Substitutions in an antibody Fv against an ArnR1-like protein

The target is an ArnR1-like winged helix-turn-helix domain-containing protein from Thermoprotei.

Target sequence: MVSLMLDDTSYLLLVTLKCYGRPMERLSLHRHLYRILERTGLKLDLKFYGKPPFSPQVEEKVEELVNKGLLKKLYMVGPLYTELYREYVRLTEKGREVLDSIAPKGFEKEIEQYFEEVKAKGKGERVEHSVQH

Starting Fv, numbered sequentially along each of its heavy and light chains: VH: QVQLVQSGAEVKKPGASVKVSCKASGYTFTTYNINWMRQAPGQGLEWMGWITHYGGETTYADKFQGRVTFTLDTSISTAYMELSRLRSDDTAVYYCAREPNNYLEQYFAYWGQGTLVTVSS VL: DVVMTQSPLSLPVTLGQPASISCRSSQSLELAGLPDLLHWYLQKPGQSPQLLIYLASKRASGVPDRFSGSGSGTDFTLKISRVEAEDVGVYYCMQYFHRRVTFGQGTKLEIK

Computed backbone of the complex, before any changes:
Amino acid sequence: MVSLMLDDTSYLLLVTLKCYGRPMERLSLHRHLYRILERTGLKLDLKFYGKPPFSPQVEEKVEELVNKGLLKKLYMVGPLYTELYREYVRLTEKGREVLDSIAPKGFEKEIEQYFEEVKAKGKGERVEHSVQH
Amino acid sequence: QVQLVQSGAEVKKPGASVKVSCKASGYTFTTYNINWMRQAPGQGLEWMGWITHYGGETTYADKFQGRVTFTLDTSISTAYMELSRLRSDDTAVYYCAREPNNYLEQYFAYWGQGTLVTVSS
Amino acid sequence: DVVMTQSPLSLPVTLGQPASISCRSSQSLELAGLPDLLHWYLQKPGQSPQLLIYLASKRASGVPDRFSGSGSGTDFTLKISRVEAEDVGVYYCMQYFHRRVTFGQGTKLEIK
Repeated sequence: MVSLMLDDTSYLLLVTLKCYGRPMERLSLHRHLYRILERTGLKLDLKFYGKPPFSPQVEEKVEELVNKGLLKKLYMVGPLYTELYREYVRLTEKGREVLDSIAPKGFEKEIEQYFEEVKAKGKGERVEHSVQH
Repeated sequence: QVQLVQSGAEVKKPGASVKVSCKASGYTFTTYNINWMRQAPGQGLEWMGWITHYGGETTYADKFQGRVTFTLDTSISTAYMELSRLRSDDTAVYYCAREPNNYLEQYFAYWGQGTLVTVSS
Repeated sequence: DVVMTQSPLSLPVTLGQPASISCRSSQSLELAGLPDLLHWYLQKPGQSPQLLIYLASKRASGVPDRFSGSGSGTDFTLKISRVEAEDVGVYYCMQYFHRRVTFGQGTKLEIK
């Protein structure tokens, strides 16, 4: 089989992490993607379950992108001493090069705006701090 | 099905401006890029740039930077290309083209019929 | 800027015979996980360009299977297994890499 091709879900994941600009806690990624999909109206075949939202397809895609070297997993000590390791995901330089090589589709600014709004709230929307278990 | 219908042929004098419209119909997607190309008589295709639906972000080919402006009117699904300070070598057929709905397949699936712009004294 | 070079620029062909058009880019169009953003268009006399092959090798809807595309990186080829009269026109390769588009010079296919 030739090299694996990226798809629209891959594009969304890469853009989301680029717009976030730092490592994102892996479970928080699911919640942010769920909200971004609602906000943007993007038509992707992703299923989310539970509260907070979780998607097995997002998990599969994250692993695929890590294997391709476009994302990187990080393991950090959680904010509470009862959590040994928290898994984070970040965009790699190779992943950024891929994004910069293709024309934007117009949703990048909407995702940037979403994260600016999350940052302005500062308290209730940050999944990775203080009360995570 | 997507259809792109462009405005009619224009005759202009050197130094004037022209504004070509490109109306999309059929299947309307909320986000898409429109690309503009031109083709001088007997010559090949030349890319002029693109505009995104969201935010109206534009990229212009270096040759046209400073003379061309792309705009959108989303209320009527219409893109515009305006070229200023026209010269005789701007005589060409101008095309709009639209990308497909997915995010990574960047080709021109849909083309307008072309608009002949003639620049002569 | 990525320069796309087509050869030949003029291609007279006998009906029913194969034809082959080469397109070469000045830099590799390969990037990890992306398909090659190299496409082929046919412009028939008096018409707008129409998509023929996309992503180097995929036929657009309605394109006969006598058309095929191949190649990767810097070297790409369009082949017509048996040329028909309606295949007359100018063929363009196009790259859409690094958010910018360039076309090859065009190959004019004519029947001998």

Nothing here has been assayed: all structures and effects on binding are a model's predictions.

Mutant 1 puts heavy Y54E/L104T/E105D into the starting Fv, which is the template until a mutant outscores it. Tyr54 rests against target Gly106 and Glu110, Leu104 against target Leu6, Asp7, Tyr11 and Ile102, and Glu105 grazes target Lys105. The mutant scores far below the template. No reliable pose emerges, though an acid near target Glu110 and a smaller, more polar residue at heavy 104 are both plausible costs.

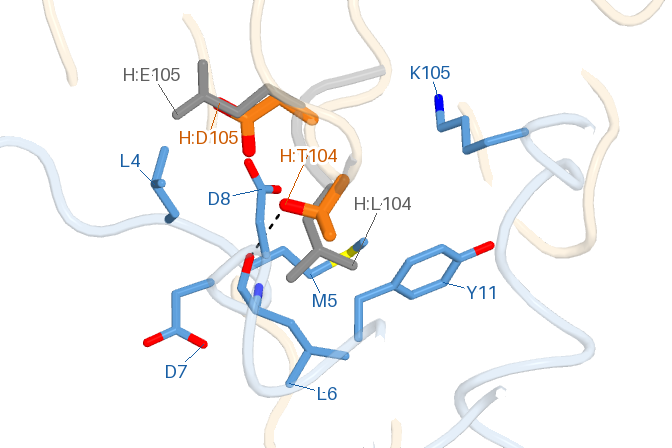
Heavy L104T/E105D near target Leu6, Tyr11 and Lys105, with old side chains gray, new ones orange and target residues blue. These views use one predicted model apiece and draw its polar contacts as dashes; some don't hold up in repeat predictions, and the text doesn't count them.

Mutant 2 combines heavy T31S with light L31Y/P35Q. Heavy Thr31 touches target Phe107, while light Leu31 and Pro35 meet target Val98 and Met5, respectively. The predicted effect is strongly negative, and the binding mode becomes uncertain. Each substitution alters a contact with a hydrophobic target residue, so any could contribute.

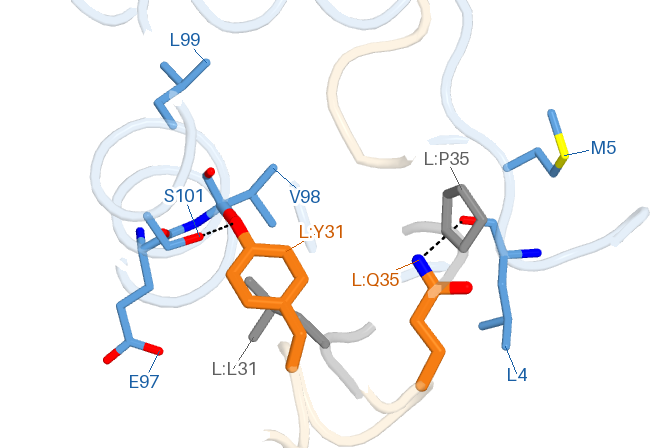
Light L31Y/P35Q with target Met5, Glu97 and Val98.

Mutant 3 carries only heavy T31L, replacing the threonine that lies against target Phe107. It underperforms the template in silico. Leucine might seem a natural partner for phenylalanine, but the site may lack room for it; the pose is too uncertain to tell.

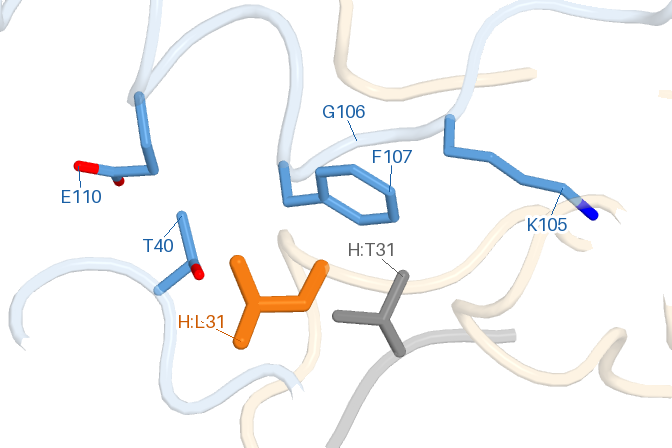
Heavy T31L beside target Thr40, Phe107 and Glu110.

Mutant 4 is heavy N102S with light G33D/H98K. Heavy Asn102 brushes target Asp8 and Lys105, light Gly33 just reaches target Leu4, and light His98 shares a backbone hydrogen bond with target Ser101. The combination is predicted to weaken binding. There is no dependable pose, and these marginal or backbone contacts do not explain the loss.

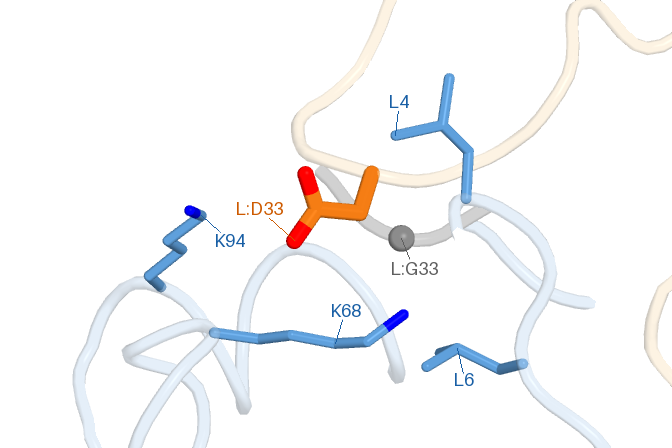
Light G33D with target Leu4, Leu6 and Lys94.

Mutant 5 introduces heavy T52D/Y54F/Y103W. Thr52 sits on target Pro104, and Tyr54 on target Gly106 and Glu110. Tyr103, in CDR-H3, contacts target Asp8, Tyr11, Leu42, Lys105 and Phe107, and its backbone hydrogen-bonds to that aspartate. The set is predicted to be highly deleterious, and the Fv cannot be placed with confidence. Burying a charge against a proline may be costly, but T52D is not tested alone.

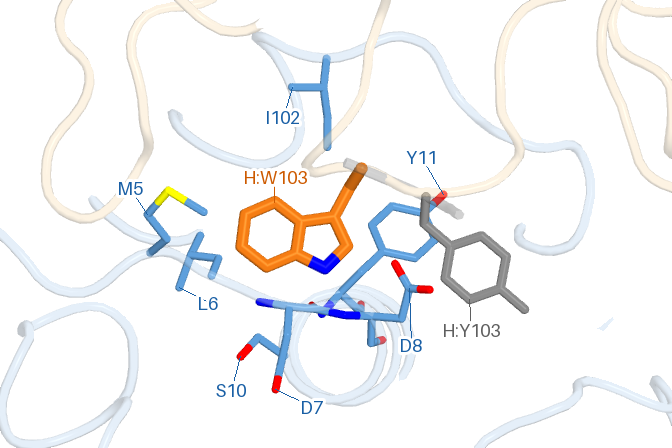
Heavy Y103W, overlaid on the template's pose, with target Leu6, Asp8 and Tyr11.

Mutant 6 joins heavy Q106F to light L31Y/Y96Q. Heavy Gln106 lies against target Ile102 and Ala103 and hydrogen-bonds to the alanine's backbone. Light Tyr96 also touches that alanine, and light Leu31 touches target Val98. This mutant underperforms by a wide margin in silico and has no trustworthy pose. Phenylalanine cannot supply the glutamine's hydrogen bond, which may be part of the reason.

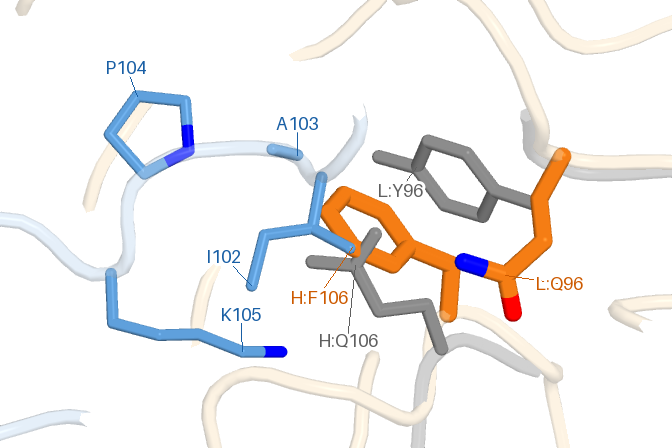
Heavy Q106F and light Y96Q, overlaid on the template's pose, along target Ile102 to Lys105.

Mutant 7 has heavy Y103V with light F97V/H98K. Heavy Tyr103 spans the target patch around Tyr11, Leu42 and Phe107, while both light residues meet target Ser101. The result is predicted to be neutral. Heavy Val103 loses target Leu42 but keeps the backbone bond to target Asp8 and much of the packing. Light Val97 only skims target Ser101, and light Lys98 retains the backbone bond to it. The aromatic rings at these positions therefore appear dispensable. The template is unchanged.

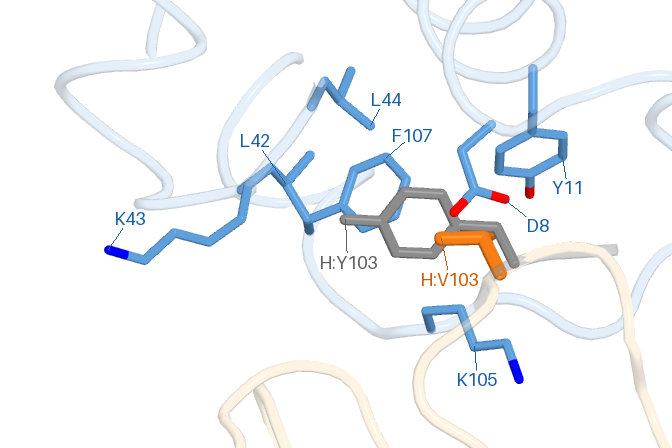
Heavy Y103V among target Asp8, Tyr11, Leu42, Lys105 and Phe107.

Mutant 8 is heavy L104R alone, at the leucine nestled among target Leu6, Asp7, Tyr11 and Ile102. It scores below the template, without a settled pose. Despite the nearby aspartate, this largely hydrophobic site probably suits leucine better than a long, charged side chain, a reading that also fits the threonine in mutant 1.

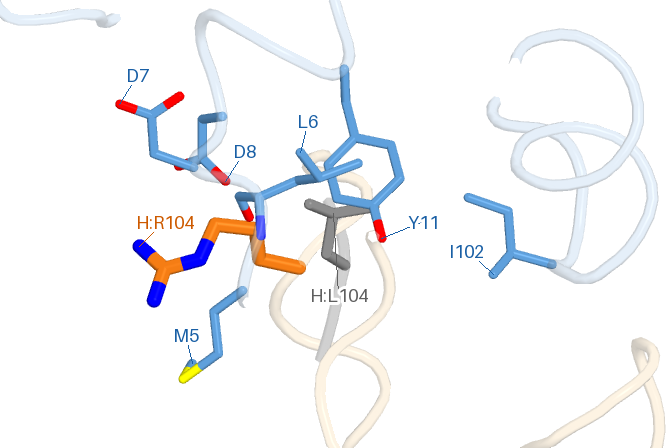
Heavy L104R with target Leu6, Asp7, Tyr11 and Ile102.

Mutant 9 pairs heavy Y54M/Y103W with light G33D. Heavy Tyr54 contacts target Gly106 and Glu110, heavy Tyr103 covers the patch around target Tyr11, and light Gly33 grazes target Leu4. It scores about level with the template and is not kept. Heavy Met54 meets target Phe107, and light Asp33 skims target Leu4 and Lys94. Heavy Trp103 touches target Tyr11 and Lys105 but loses the bond to target Asp8, perhaps offset by a new backbone bond from heavy Pro100 to target Lys105. Y103W and G33D are tolerated here, making them less likely to be the sole causes of the losses in mutants 5 and 4.

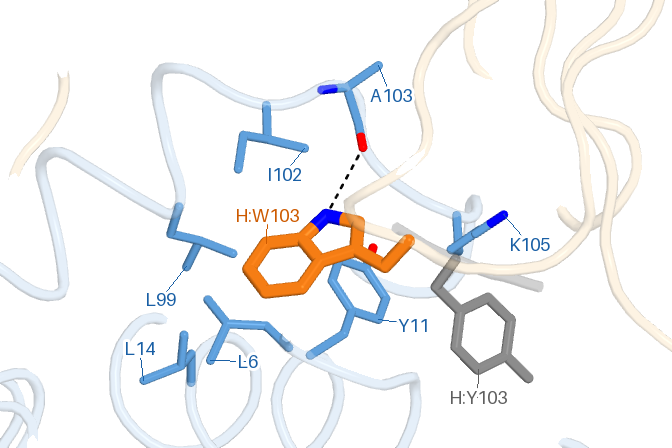
Heavy Y103W near target Tyr11, Ile102 and Lys105.

Mutant 10 combines heavy G55N/N101E with light H98K. Neither heavy residue has a lasting target contact, and light His98 bonds to target Ser101 through its backbone. The mutant far outperforms the template in silico and replaces it, carrying all three substitutions forward. Heavy Asn55, in CDR-H2, now rests on target Gly106 and hydrogen-bonds to its backbone. Heavy Glu101 makes no steady contact, light Lys98 keeps the existing bond, and some packing on target Ala103 and Met5 is lost. Glycine leaves its backbone accessible to an amide, so Asn55 offers a plausible explanation, although no mutant isolates its share.

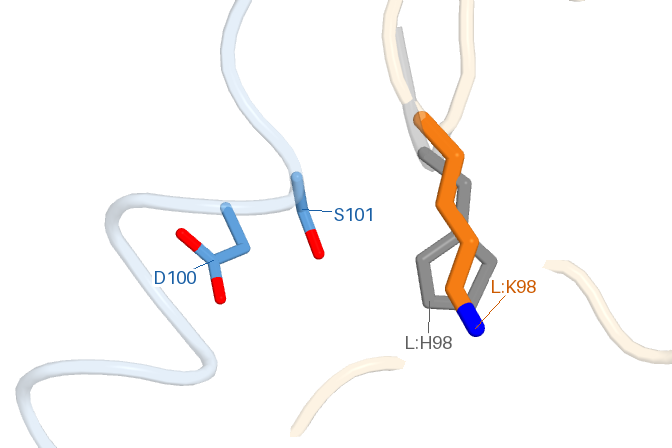
Light H98K beside target Asp100 and Ser101.

Mutant 11 adds heavy N55T and light L37F/F97L to this template. Heavy Asn55 holds target Gly106, while light Leu37 and Phe97 only brush target Ile102 and Ser101, respectively. The set is predicted to weaken binding sharply. Heavy Thr55 touches target Lys109 and gives up the glycine bond. Nearby, heavy Thr52 shifts to target Pro104 and heavy Tyr54 loses a bond to the backbone of target Thr40. Light Phe37 gains packing on target Ile102, and light Leu97 stays peripheral. Lost CDR-H2 hydrogen bonds may outweigh the added packing, though the light substitutions could also contribute.

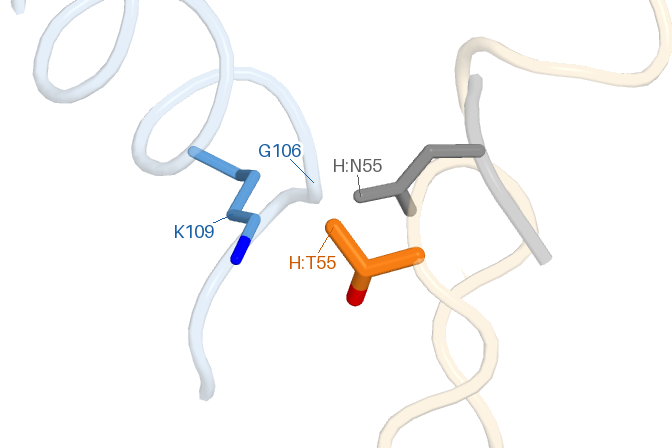
Heavy N55T with target Gly106 and Lys109.

Mutant 12 is heavy W50E/T52N with light L31T. Heavy Trp50 covers target Ala103 and Pro104, heavy Thr52 meets target Lys105 and Gly106, and light Leu31 lies loosely by target Glu97, Val98 and Ser101. The predicted effect is large and negative, with no reliable pose. Exchanging a broad ring for a carboxylate probably removes a good surface for the target's proline, though the other substitutions may share the cost.

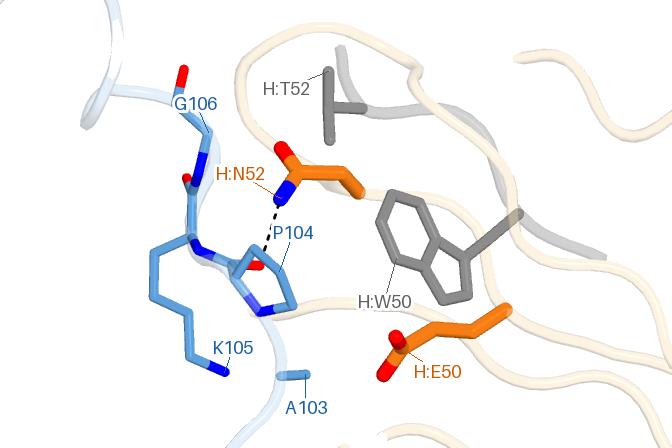
Heavy W50E/T52N along target Ala103 to Gly106.

Mutant 13 carries heavy Y103S alone. The tyrosine lies against target Asp8, Tyr11, Lys105 and Phe107, with backbone bonds to the aspartate and lysine. The substitution is predicted to be beneficial, and this mutant becomes the template. Ser103 hydrogen-bonds to target Lys105, and heavy Leu104, light Leu34 and light Pro35 gain contact with target Met5. The salt bridge from heavy Glu99 to target Lys105 disappears, as does some packing on target Ile102 and Ala103. A small polar residue may let the loops settle around target Met5. Reduced size alone may not suffice, since the valine-containing mutant 7 is neutral.

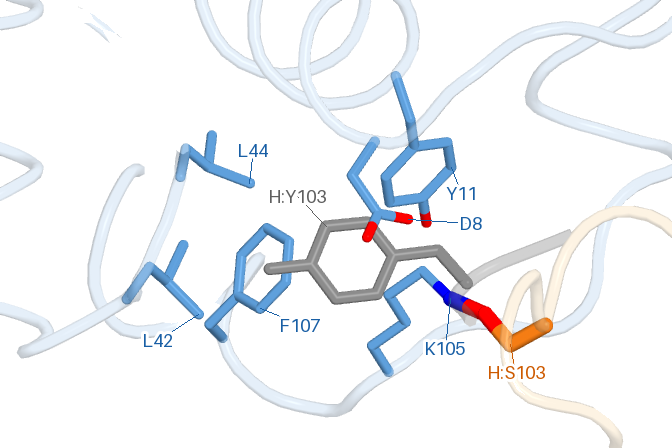
Heavy Y103S among target Asp8, Tyr11, Lys105 and Phe107.

Mutant 14 is light L31Y, at a CDR-L1 leucine now seated against target Glu97, Val98 and Ser101. It scores far below the template. Tyr31 keeps the glutamate and serine contacts but loses the valine. Light Leu34 comes away from target Met5 and Leu6, and heavy Gln106 from target Ile102, while heavy Glu57 gains a salt bridge to target Lys109. The larger ring probably disturbs the loop's hydrophobic fit, and may also do so in mutants 2 and 6.

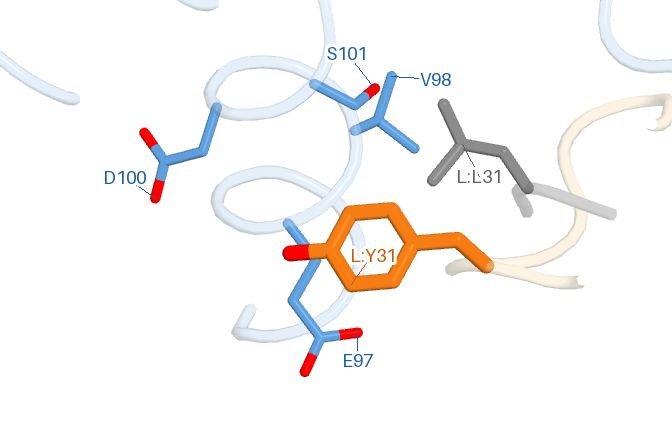
Light L31Y with target Glu97, Val98 and Ser101.

Mutant 15 introduces heavy N33V, where the CDR-H1 asparagine hydrogen-bonds to the backbone of target Pro104. This single substitution is predicted to be strongly deleterious. The pose is unresolved, but valine has no polar side-chain group, so loss of that bond is the likely cause.

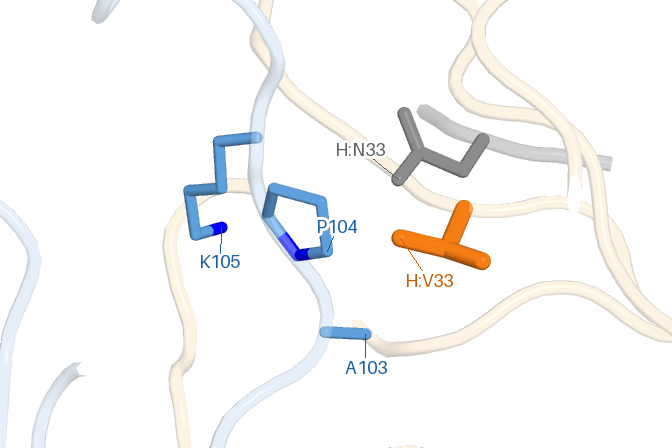
Heavy N33V beside target Ala103, Pro104 and Lys105.

Mutant 16 combines heavy S103P with light P35V/F97L. Heavy Ser103 bonds to target Lys105, light Pro35 rests on target Leu4 and Met5, and light Phe97 grazes target Ser101. The mutant greatly underperforms in silico. Heavy Pro103 touches target Leu6, Tyr11 and Lys105 without the hydrogen bond, light Val35 has no steady contact, and light Leu97 remains marginal. Heavy Leu104 moves from target Met5, Asp7 and Tyr11 to target Leu4 and Val98. A reshaped CDR-H3 and looser CDR-L1 packing could both be responsible.

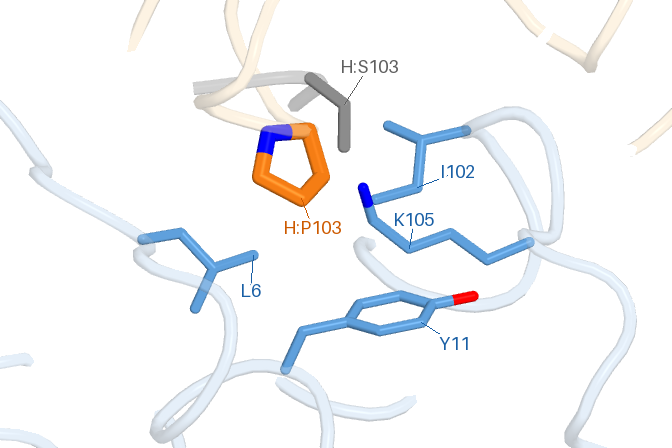
Heavy S103P, with the template overlaid on the mutant's pose, near target Leu6, Tyr11 and Lys105.

The best design is mutant 13, which carries heavy G55N/N101E/Y103S and light H98K. It scores far above the starting Fv, and its interface is predicted with confidence.

Final sequence: VH: QVQLVQSGAEVKKPGASVKVSCKASGYTFTTYNINWMRQAPGQGLEWMGWITHYNGETTYADKFQGRVTFTLDTSISTAYMELSRLRSDDTAVYYCAREPENSLEQYFAYWGQGTLVTVSS VL: DVVMTQSPLSLPVTLGQPASISCRSSQSLELAGLPDLLHWYLQKPGQSPQLLIYLASKRASGVPDRFSGSGSGTDFTLKISRVEAEDVGVYYCMQYFKRRVTFGQGTKLEIK

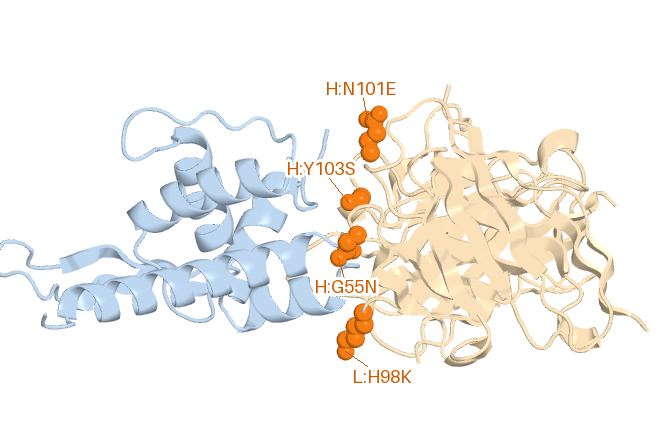
The whole final complex, with the target pale blue, the Fv pale orange and side chains that differ from the start as orange spheres.

The predictions favor a binder that hydrogen-bonds to the target's backbone from Leu99 to Gly106. Heavy Asn33, Asn55 and Gln106 offer amides to target Pro104, Gly106 and Ala103, respectively, with the clearest evidence for Asn33. Light Arg99 and the backbone of light Lys98 hold the earlier part of that stretch. Aromatic heavy Trp50 covers target Ala103 and Pro104, and heavy Tyr54 reaches target Thr40, Phe107 and Glu110.

They also favor moderately sized nonpolar residues around target Met5, Leu6, Tyr11 and Val98: leucine at heavy 104, light 31 and light 34, and proline at light 35. At heavy 103, a small hydrogen-bonding serine is preferred to tyrosine despite its smaller footprint. Single substitutions argue against leucine at heavy 31, tyrosine at light 31, arginine at heavy 104 and valine at heavy 33. Acids at heavy 50, 52 and 54 and proline at heavy 103 also look unfavorable, though that evidence comes only from combined substitutions.